Design review of a minibinder against a FeoA family protein

The target was a FeoA family protein from Acidithiobacillaceae.

Target sequence: MQLESTSCTLGSLKAGSRGRIQNIRAPEDERRRLQNLGLRPGSIFTLRLGPDRRGVVLESGGTRVALGKEWLDQILVVPTAPEAI

Starting binder sequence: MKTLTRKLEVKGRKFIAEIEFDDNGNVEVAVYEILGSDNDTTLVLYAEYDGDKLKSYSALSGKYELSEDVINEILDEIKRIIKQ

Predicted starting complex, target first:
Amino acid sequence: MQLESTSCTLGSLKAGSRGRIQNIRAPEDERRRLQNLGLRPGSIFTLRLGPDRRGVVLESGGTRVALGKEWLDQILVVPTAPEAI
Amino acid sequence: MKTLTRKLEVKGRKFIAEIEFDDNGNVEVAVYEILGSDNDTTLVLYAEYDGDKLKSYSALSGKYELSEDVINEILDEIKRIIKQ
């Protein structure tokens, strides 16, 4: 069995990356706000700005969502871009 | 492409706006709140303008959300900066 994809934090992605949200480790009210914007486990996104130590902007379904720096460690993702071998 | 950086103060809170103009009249703005020093900032607002006309914004922060009054003042000040 080949290890296909490894989850990582949102903050570890390179700028312009694409990925899929795996998990959102946040209080329920904050998770609900993200879900109302279309960000939930399984959502496909592209990074619009960042990530850097100040935050990130995600784009999903035509909606852009600004997230502050504390989100960089709280959202687990799986990169969807092919990796070079 | 042209980039401006401006410090803003709204209701006692301090921000840095990074404003990027493209060649087609689009304007992209990232606003960071200054939490103690200029090195300790966090993204609080992202906005897009067509010229000086606001097209969209997102103000979801993982720390503390901005009130509507603060958001509106920031967006208005950015509009004024764009128009100058």

Every structure and binding effect described here was predicted by computation rather than measured.

In the E48S, Y64T mutant, predicted binding was about as strong as in the starting design, which remained the template, the best design so far and the base for further mutations. Binder Glu48, on the fourth strand, had formed a salt bridge with target Arg64, and serine offered a hydrogen bond instead, perhaps enough to compensate. Binder Tyr64 had only grazed target Glu70, so threonine gave up little.

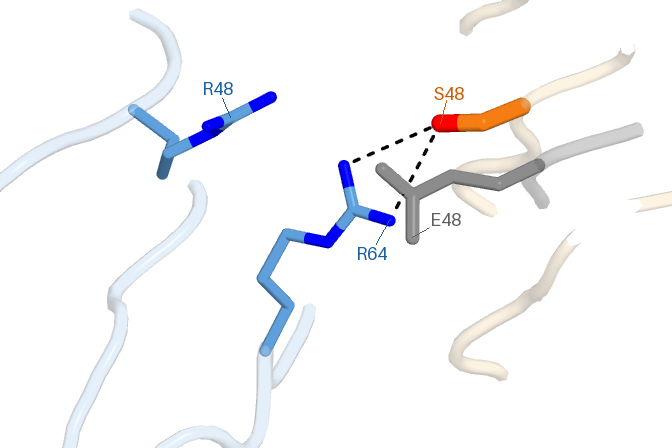
E48S is shown with target Arg48 and Arg64, the old side chain in gray, the new one in orange and target residues in blue. In every panel, a dashed line is a polar contact in that particular model; only those that persist from model to model count as bonds in the text.

Carrying E18D and L35V, the binder was predicted to bind much like the template, which was kept. On its second strand, the shorter Asp18 retained the negative charge and the salt bridge to target Arg54. Its loop residue 35 merely brushed target Lys69, whether leucine or valine.

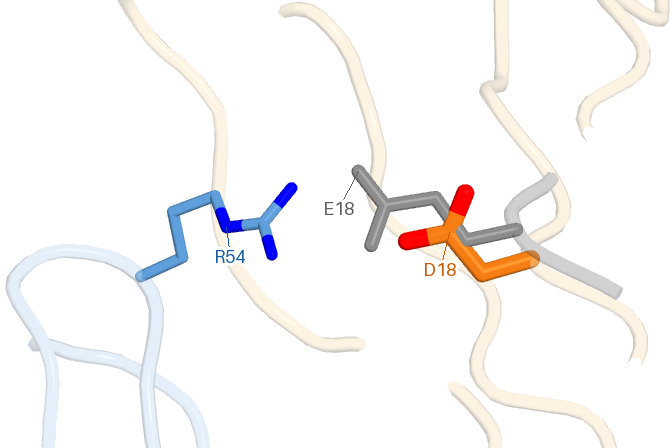
E18D is shown with target Arg54.

With L43I and E48H, the binder was expected to bind far less readily, and both were dropped. Its Leu43 had made a backbone hydrogen bond with target Arg54 and rested against Gly55, Val56, Ala66 and Leu67. The mutant could not be placed reliably on the target, so contacts offered no explanation. Isoleucine's branching near the backbone or the lost charge at position 48 may have mattered.

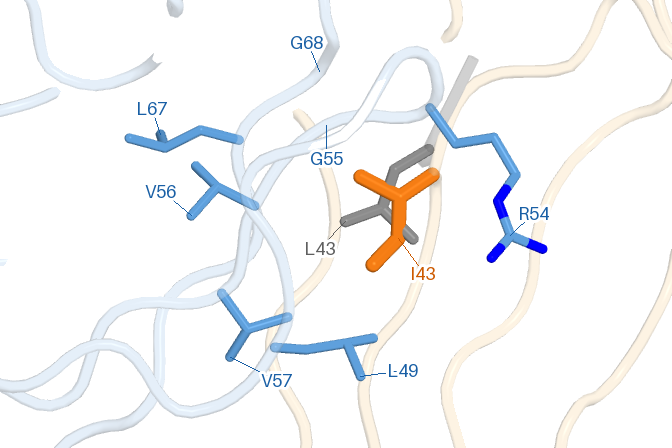
L43I is shown with target Arg54, Gly55, Val56 and Leu67.

For the A59P, L60A mutant, the modelled interface bound better, and this became the template. Binder Leu60 had leaned on target Leu34, Val65 and Leu67; alanine sat against Ala66 and Leu67, while binder Pro59 just reached Ala66. Binder Ser58 lost its hydrogen bond to target Ala66, but binder Ser61 gained backbone hydrogen bonds with Ala66 and Gly68. A rigid proline and a smaller neighbor plausibly let this loop settle along the target's backbone.

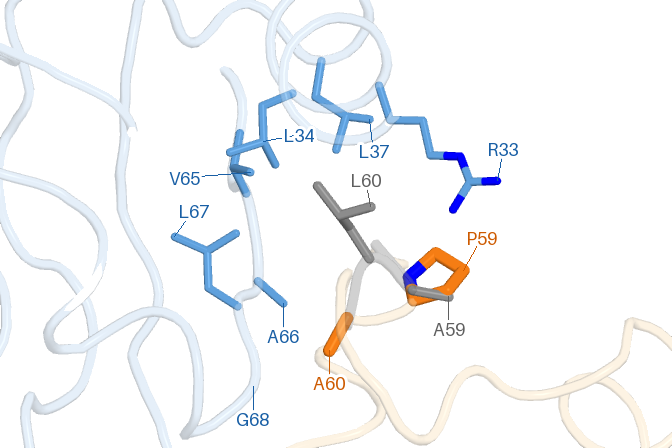
L60A and A59P are shown with target Leu34, Val65, Ala66, Leu67 and Gly68.

In the Y32F, G62R mutant, computed binding was far weaker than in the template. On the binder's third strand, Phe32 still lay against target Arg54 but lacked the hydroxyl to hydrogen-bond with it. Binder Arg62 pressed on target Glu70, which glycine had hardly reached, and binder Ser61 lost its backbone bond to target Gly68. Replacing the flexible glycine may have strained the loop, though neither mutation was tested alone.

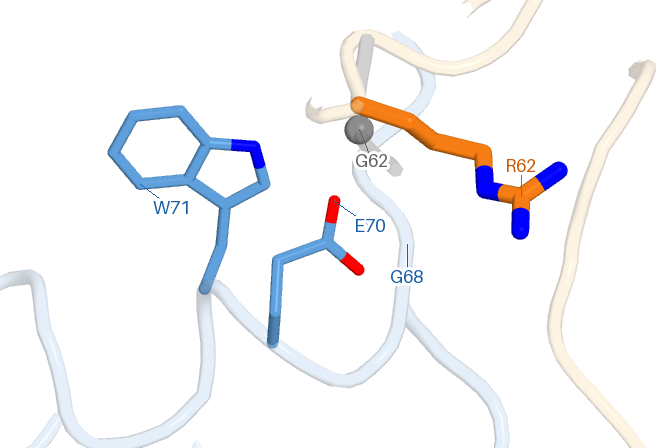
G62R is shown with target Gly68, Glu70 and Trp71.

Carrying Y32S and D40I, the binder was predicted to bind far worse than the template. The mutations removed the ring that lay against target Arg54 and the loop carboxylate that paired with target Lys69. Either loss could have hurt, but no dependable bound structure emerged to distinguish them.

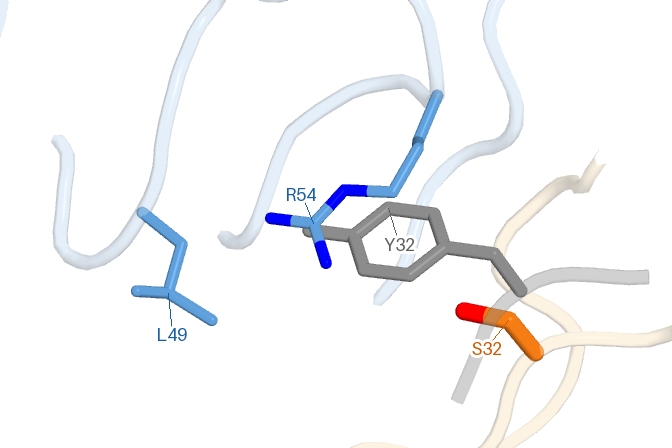
Y32S is shown with target Leu49 and Arg54.

With E28W and Y46R, the binder was expected to engage the target far less readily. Its Glu28 had formed a salt bridge with target Arg48, while its Tyr46 had hydrogen-bonded to that arginine and covered target Leu49, Val57 and Arg64. The mutant's placement was uncertain, but removing an acid and adding a positive charge beside these arginines probably suited the surface poorly.

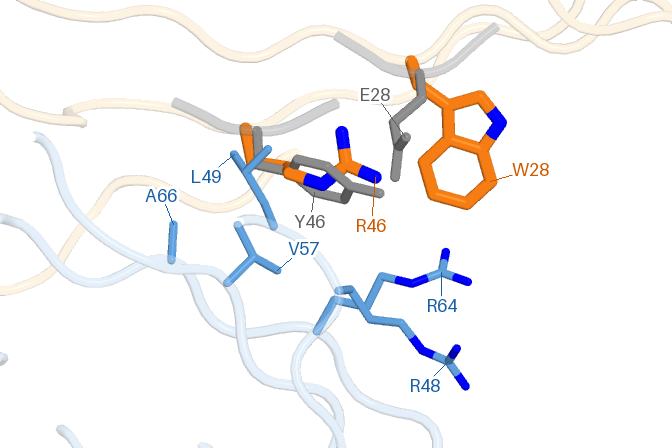
Y46R and E28W are shown with target Arg48, Leu49, Val57 and Arg64.

For the Y32W, E48Q mutant, the modelled interface bound far worse. Binder Trp32 spread over target Leu49, Arg53 and Arg54 without tyrosine's hydrogen bond, and the neutral binder Gln48 touched target Arg64 without a salt bridge. Binder Glu28 and Tyr46 picked up bonds to Arg64, with Tyr46 releasing target Arg48. These mixed gains and losses did not clearly explain so large a drop.

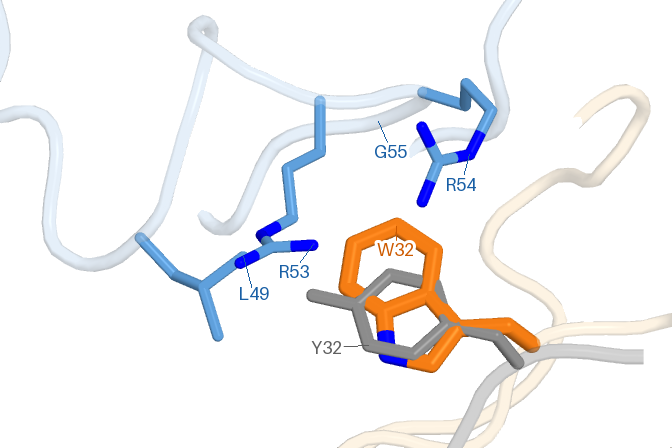
Y32W is shown with target Leu49, Arg53 and Arg54.

In the T41Q, S61I mutant, predicted binding was stronger than in the template, and both mutations were carried forward. Binder Ile61 kept serine's backbone hydrogen bonds and added contact with target Arg33, Leu34, Leu37, Leu67 and Trp71, a largely hydrophobic patch suited to a nonpolar side chain. Binder Gln41 lay along target Arg54 and hydrogen-bonded to it, where the shorter threonine had made only glancing contact. Binder Tyr32 lost its own hydrogen bond to Arg54, suggesting that bond was replaceable. Either mutation, or both, could have supplied the gain.

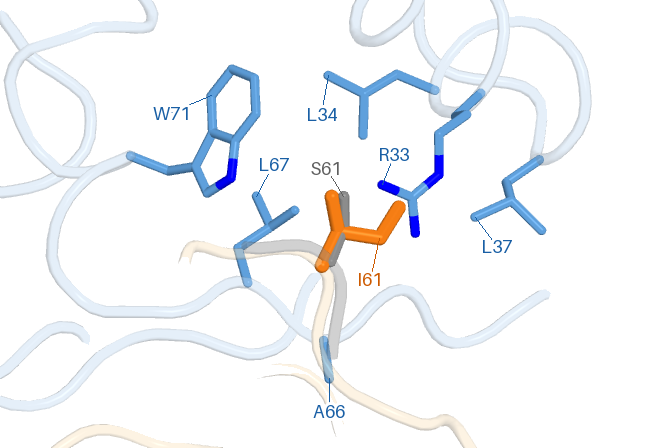
S61I is shown with target Arg33, Leu34, Leu37, Leu67 and Trp71.

Carrying D40Y and L43K, the binder was computed to bind far worse than the new template. Its Tyr40 met target Lys69 but could not form aspartate's salt bridge. Its Lys43 kept the backbone bond to target Arg54 while shifting from Ala66 to Val57, putting a charge on mostly nonpolar surface. Binder Ile61 also lost its backbone bonds to target Ala66 and Gly68, suggesting the disturbance had spread.

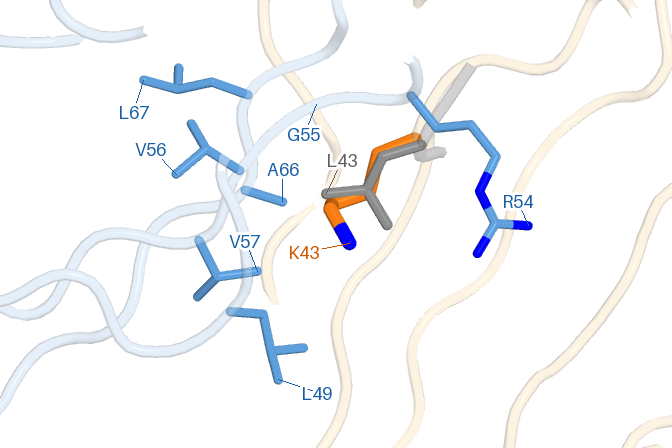
L43K is shown with target Arg54, Gly55, Val56, Val57 and Ala66.

With F21I and T42D, the binder was expected to bind about as before, and the template stood. Its position 21 made no lasting target contact in either form. Its Asp42, like threonine, rested on target Lys69 and hydrogen-bonded to that residue's backbone. A salt bridge between binder Glu48 and target Arg48 disappeared at no evident cost.

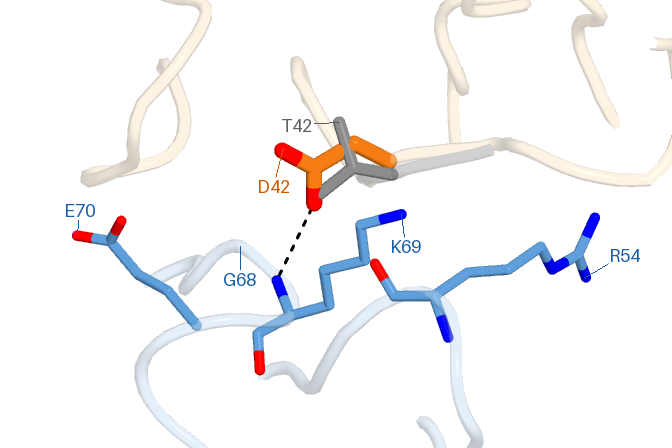
T42D is shown with target Gly68, Lys69 and Glu70.

For the L43E, E48Y mutant, the interface was predicted to bind far worse, and no trustworthy arrangement of the complex was found. Glutamate put a charge where binder Leu43 had covered target Gly55, Val56 and Ala66, and tyrosine removed the acid that paired with target Arg48 and Arg64. Burying a carboxylate was a plausible penalty, although the two effects could not be separated.

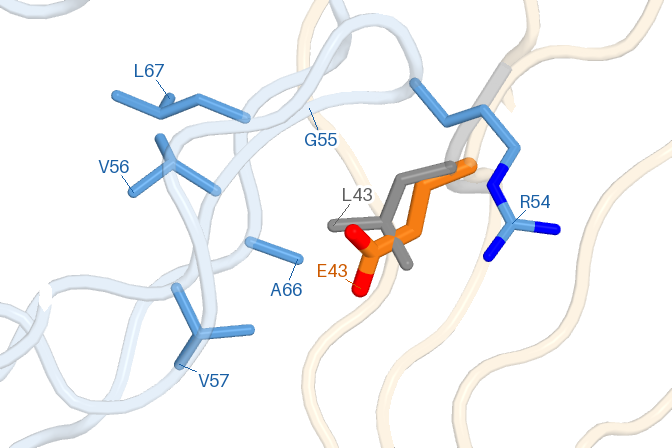
L43E is shown with target Gly55, Val56 and Ala66.

In the S58Q, A60F mutant, modelled binding was far weaker than in the template. On the binder's fifth strand, Gln58 lay against target Arg64 but lacked serine's hydrogen bond to its backbone. Binder Phe60 reached target Leu67, Gly68, Glu70 and Trp71, while binder Ile61 lost its backbone bonds to Ala66 and Gly68. The added bulk probably pushed the backbones apart.

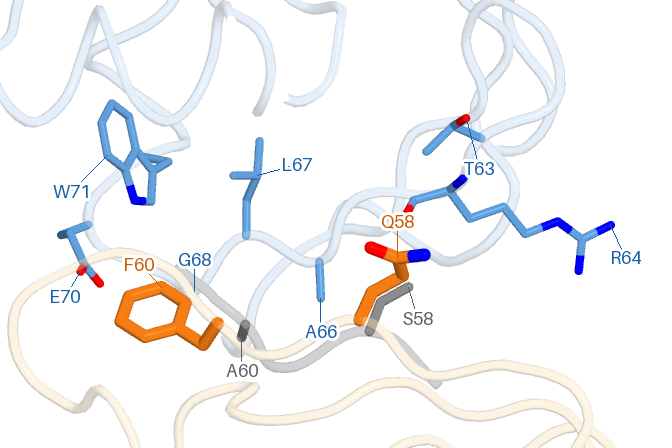
A60F and S58Q are shown with target Arg64, Leu67, Gly68, Glu70 and Trp71.

Carrying K11E and K55L, the binder was predicted to bind much like the template, and neither mutation was adopted. Neither binder position, one in a loop and one on the fifth strand, touched the target consistently before or after, which likely explained why their charges mattered little.

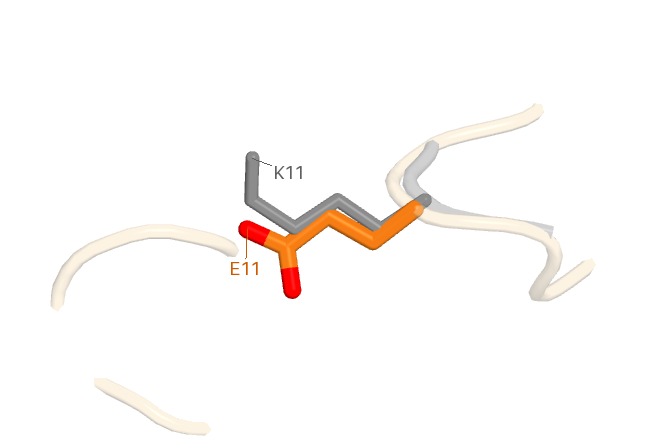
K11E is shown, with no target residue close enough to be drawn.

With E18L and Q41K, the binder was expected to bind less readily. Its Leu18 lost glutamate's salt bridge and scarcely reached target Arg54, while its Lys41 stayed against that arginine without glutamine's hydrogen bond. Both mutations took polar partners from the same target residue, a likely reason for the decline.

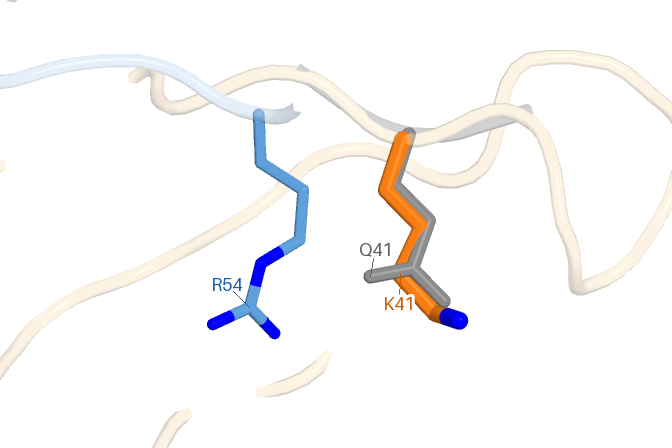
Q41K is shown with target Arg54.

For the Y32S, T42E mutant, the computed interface bound worse. Binder Ser32 hardly reached target Arg54, and binder Gln41 lost its hydrogen bond there. Binder Glu42 gave up threonine's bond to the backbone of target Lys69 and brought a negative charge near target Glu70. Lost packing and charge repulsion may both have contributed.

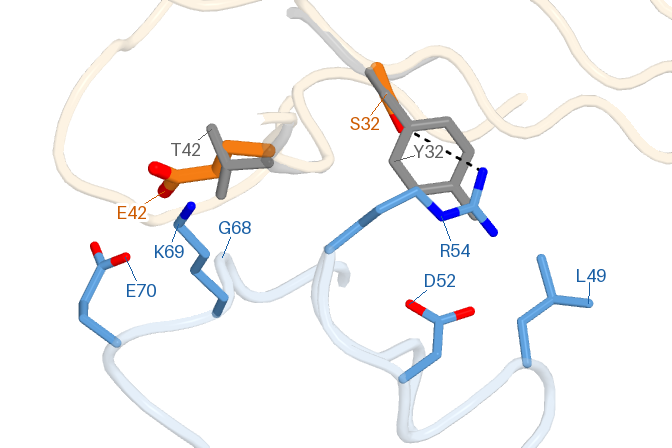
T42E and Y32S are shown with target Arg54, Gly68, Lys69 and Glu70.

The best design overall carried T41Q, A59P, L60A and S61I. It was predicted to bind far better than the starting design, with a confidently modelled interface.

Final binder sequence: MKTLTRKLEVKGRKFIAEIEFDDNGNVEVAVYEILGSDNDQTLVLYAEYDGDKLKSYSPAIGKYELSEDVINEILDEIKRIIKQ

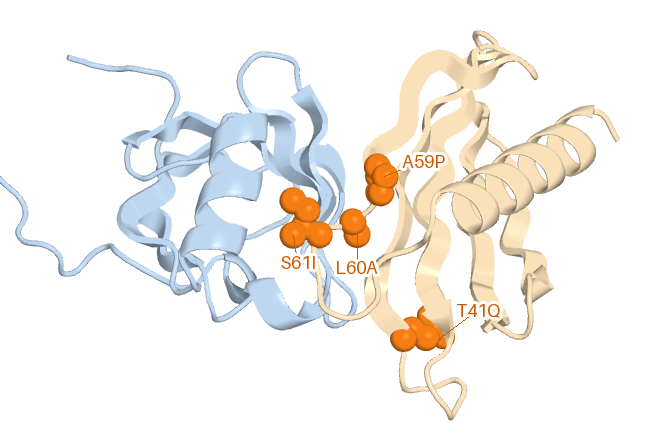
The whole final complex is shown with the target pale blue, the binder pale orange and the side chains that differ from the start as orange spheres.

The predictions favored a binder loop lying close enough to form backbone hydrogen bonds with target Ala66 and Gly68. The best version combined Pro59, small residues at 58, 60 and 62, and a hydrophobic Ile61 against target Leu34, Leu37, Leu67 and Trp71. They also favored leucine at binder position 43, where every mutant with a replacement, even isoleucine, fared far worse.

Around these contacts, the favored binder met the target's positive charges with acidic, polar and aromatic side chains: Glu18, Tyr32 and Gln41 at target Arg54; Glu28, Tyr46 and Glu48 around target Arg48 and Arg64; Asp40 and Thr42 at target Lys69; and the untested Glu65 at target Arg33. Aspartate at binder 18 or 42 and serine at 48 appeared tolerated, while changes away from the interface offered no evident gain.

The predictions disfavored a charge at binder 43, bulk at 58, 60 or 62, replacing Tyr32, positive residues facing the target's arginines, and a long acid near target Glu70. Because mutations always came in pairs, each of these single-position preferences remained an inference.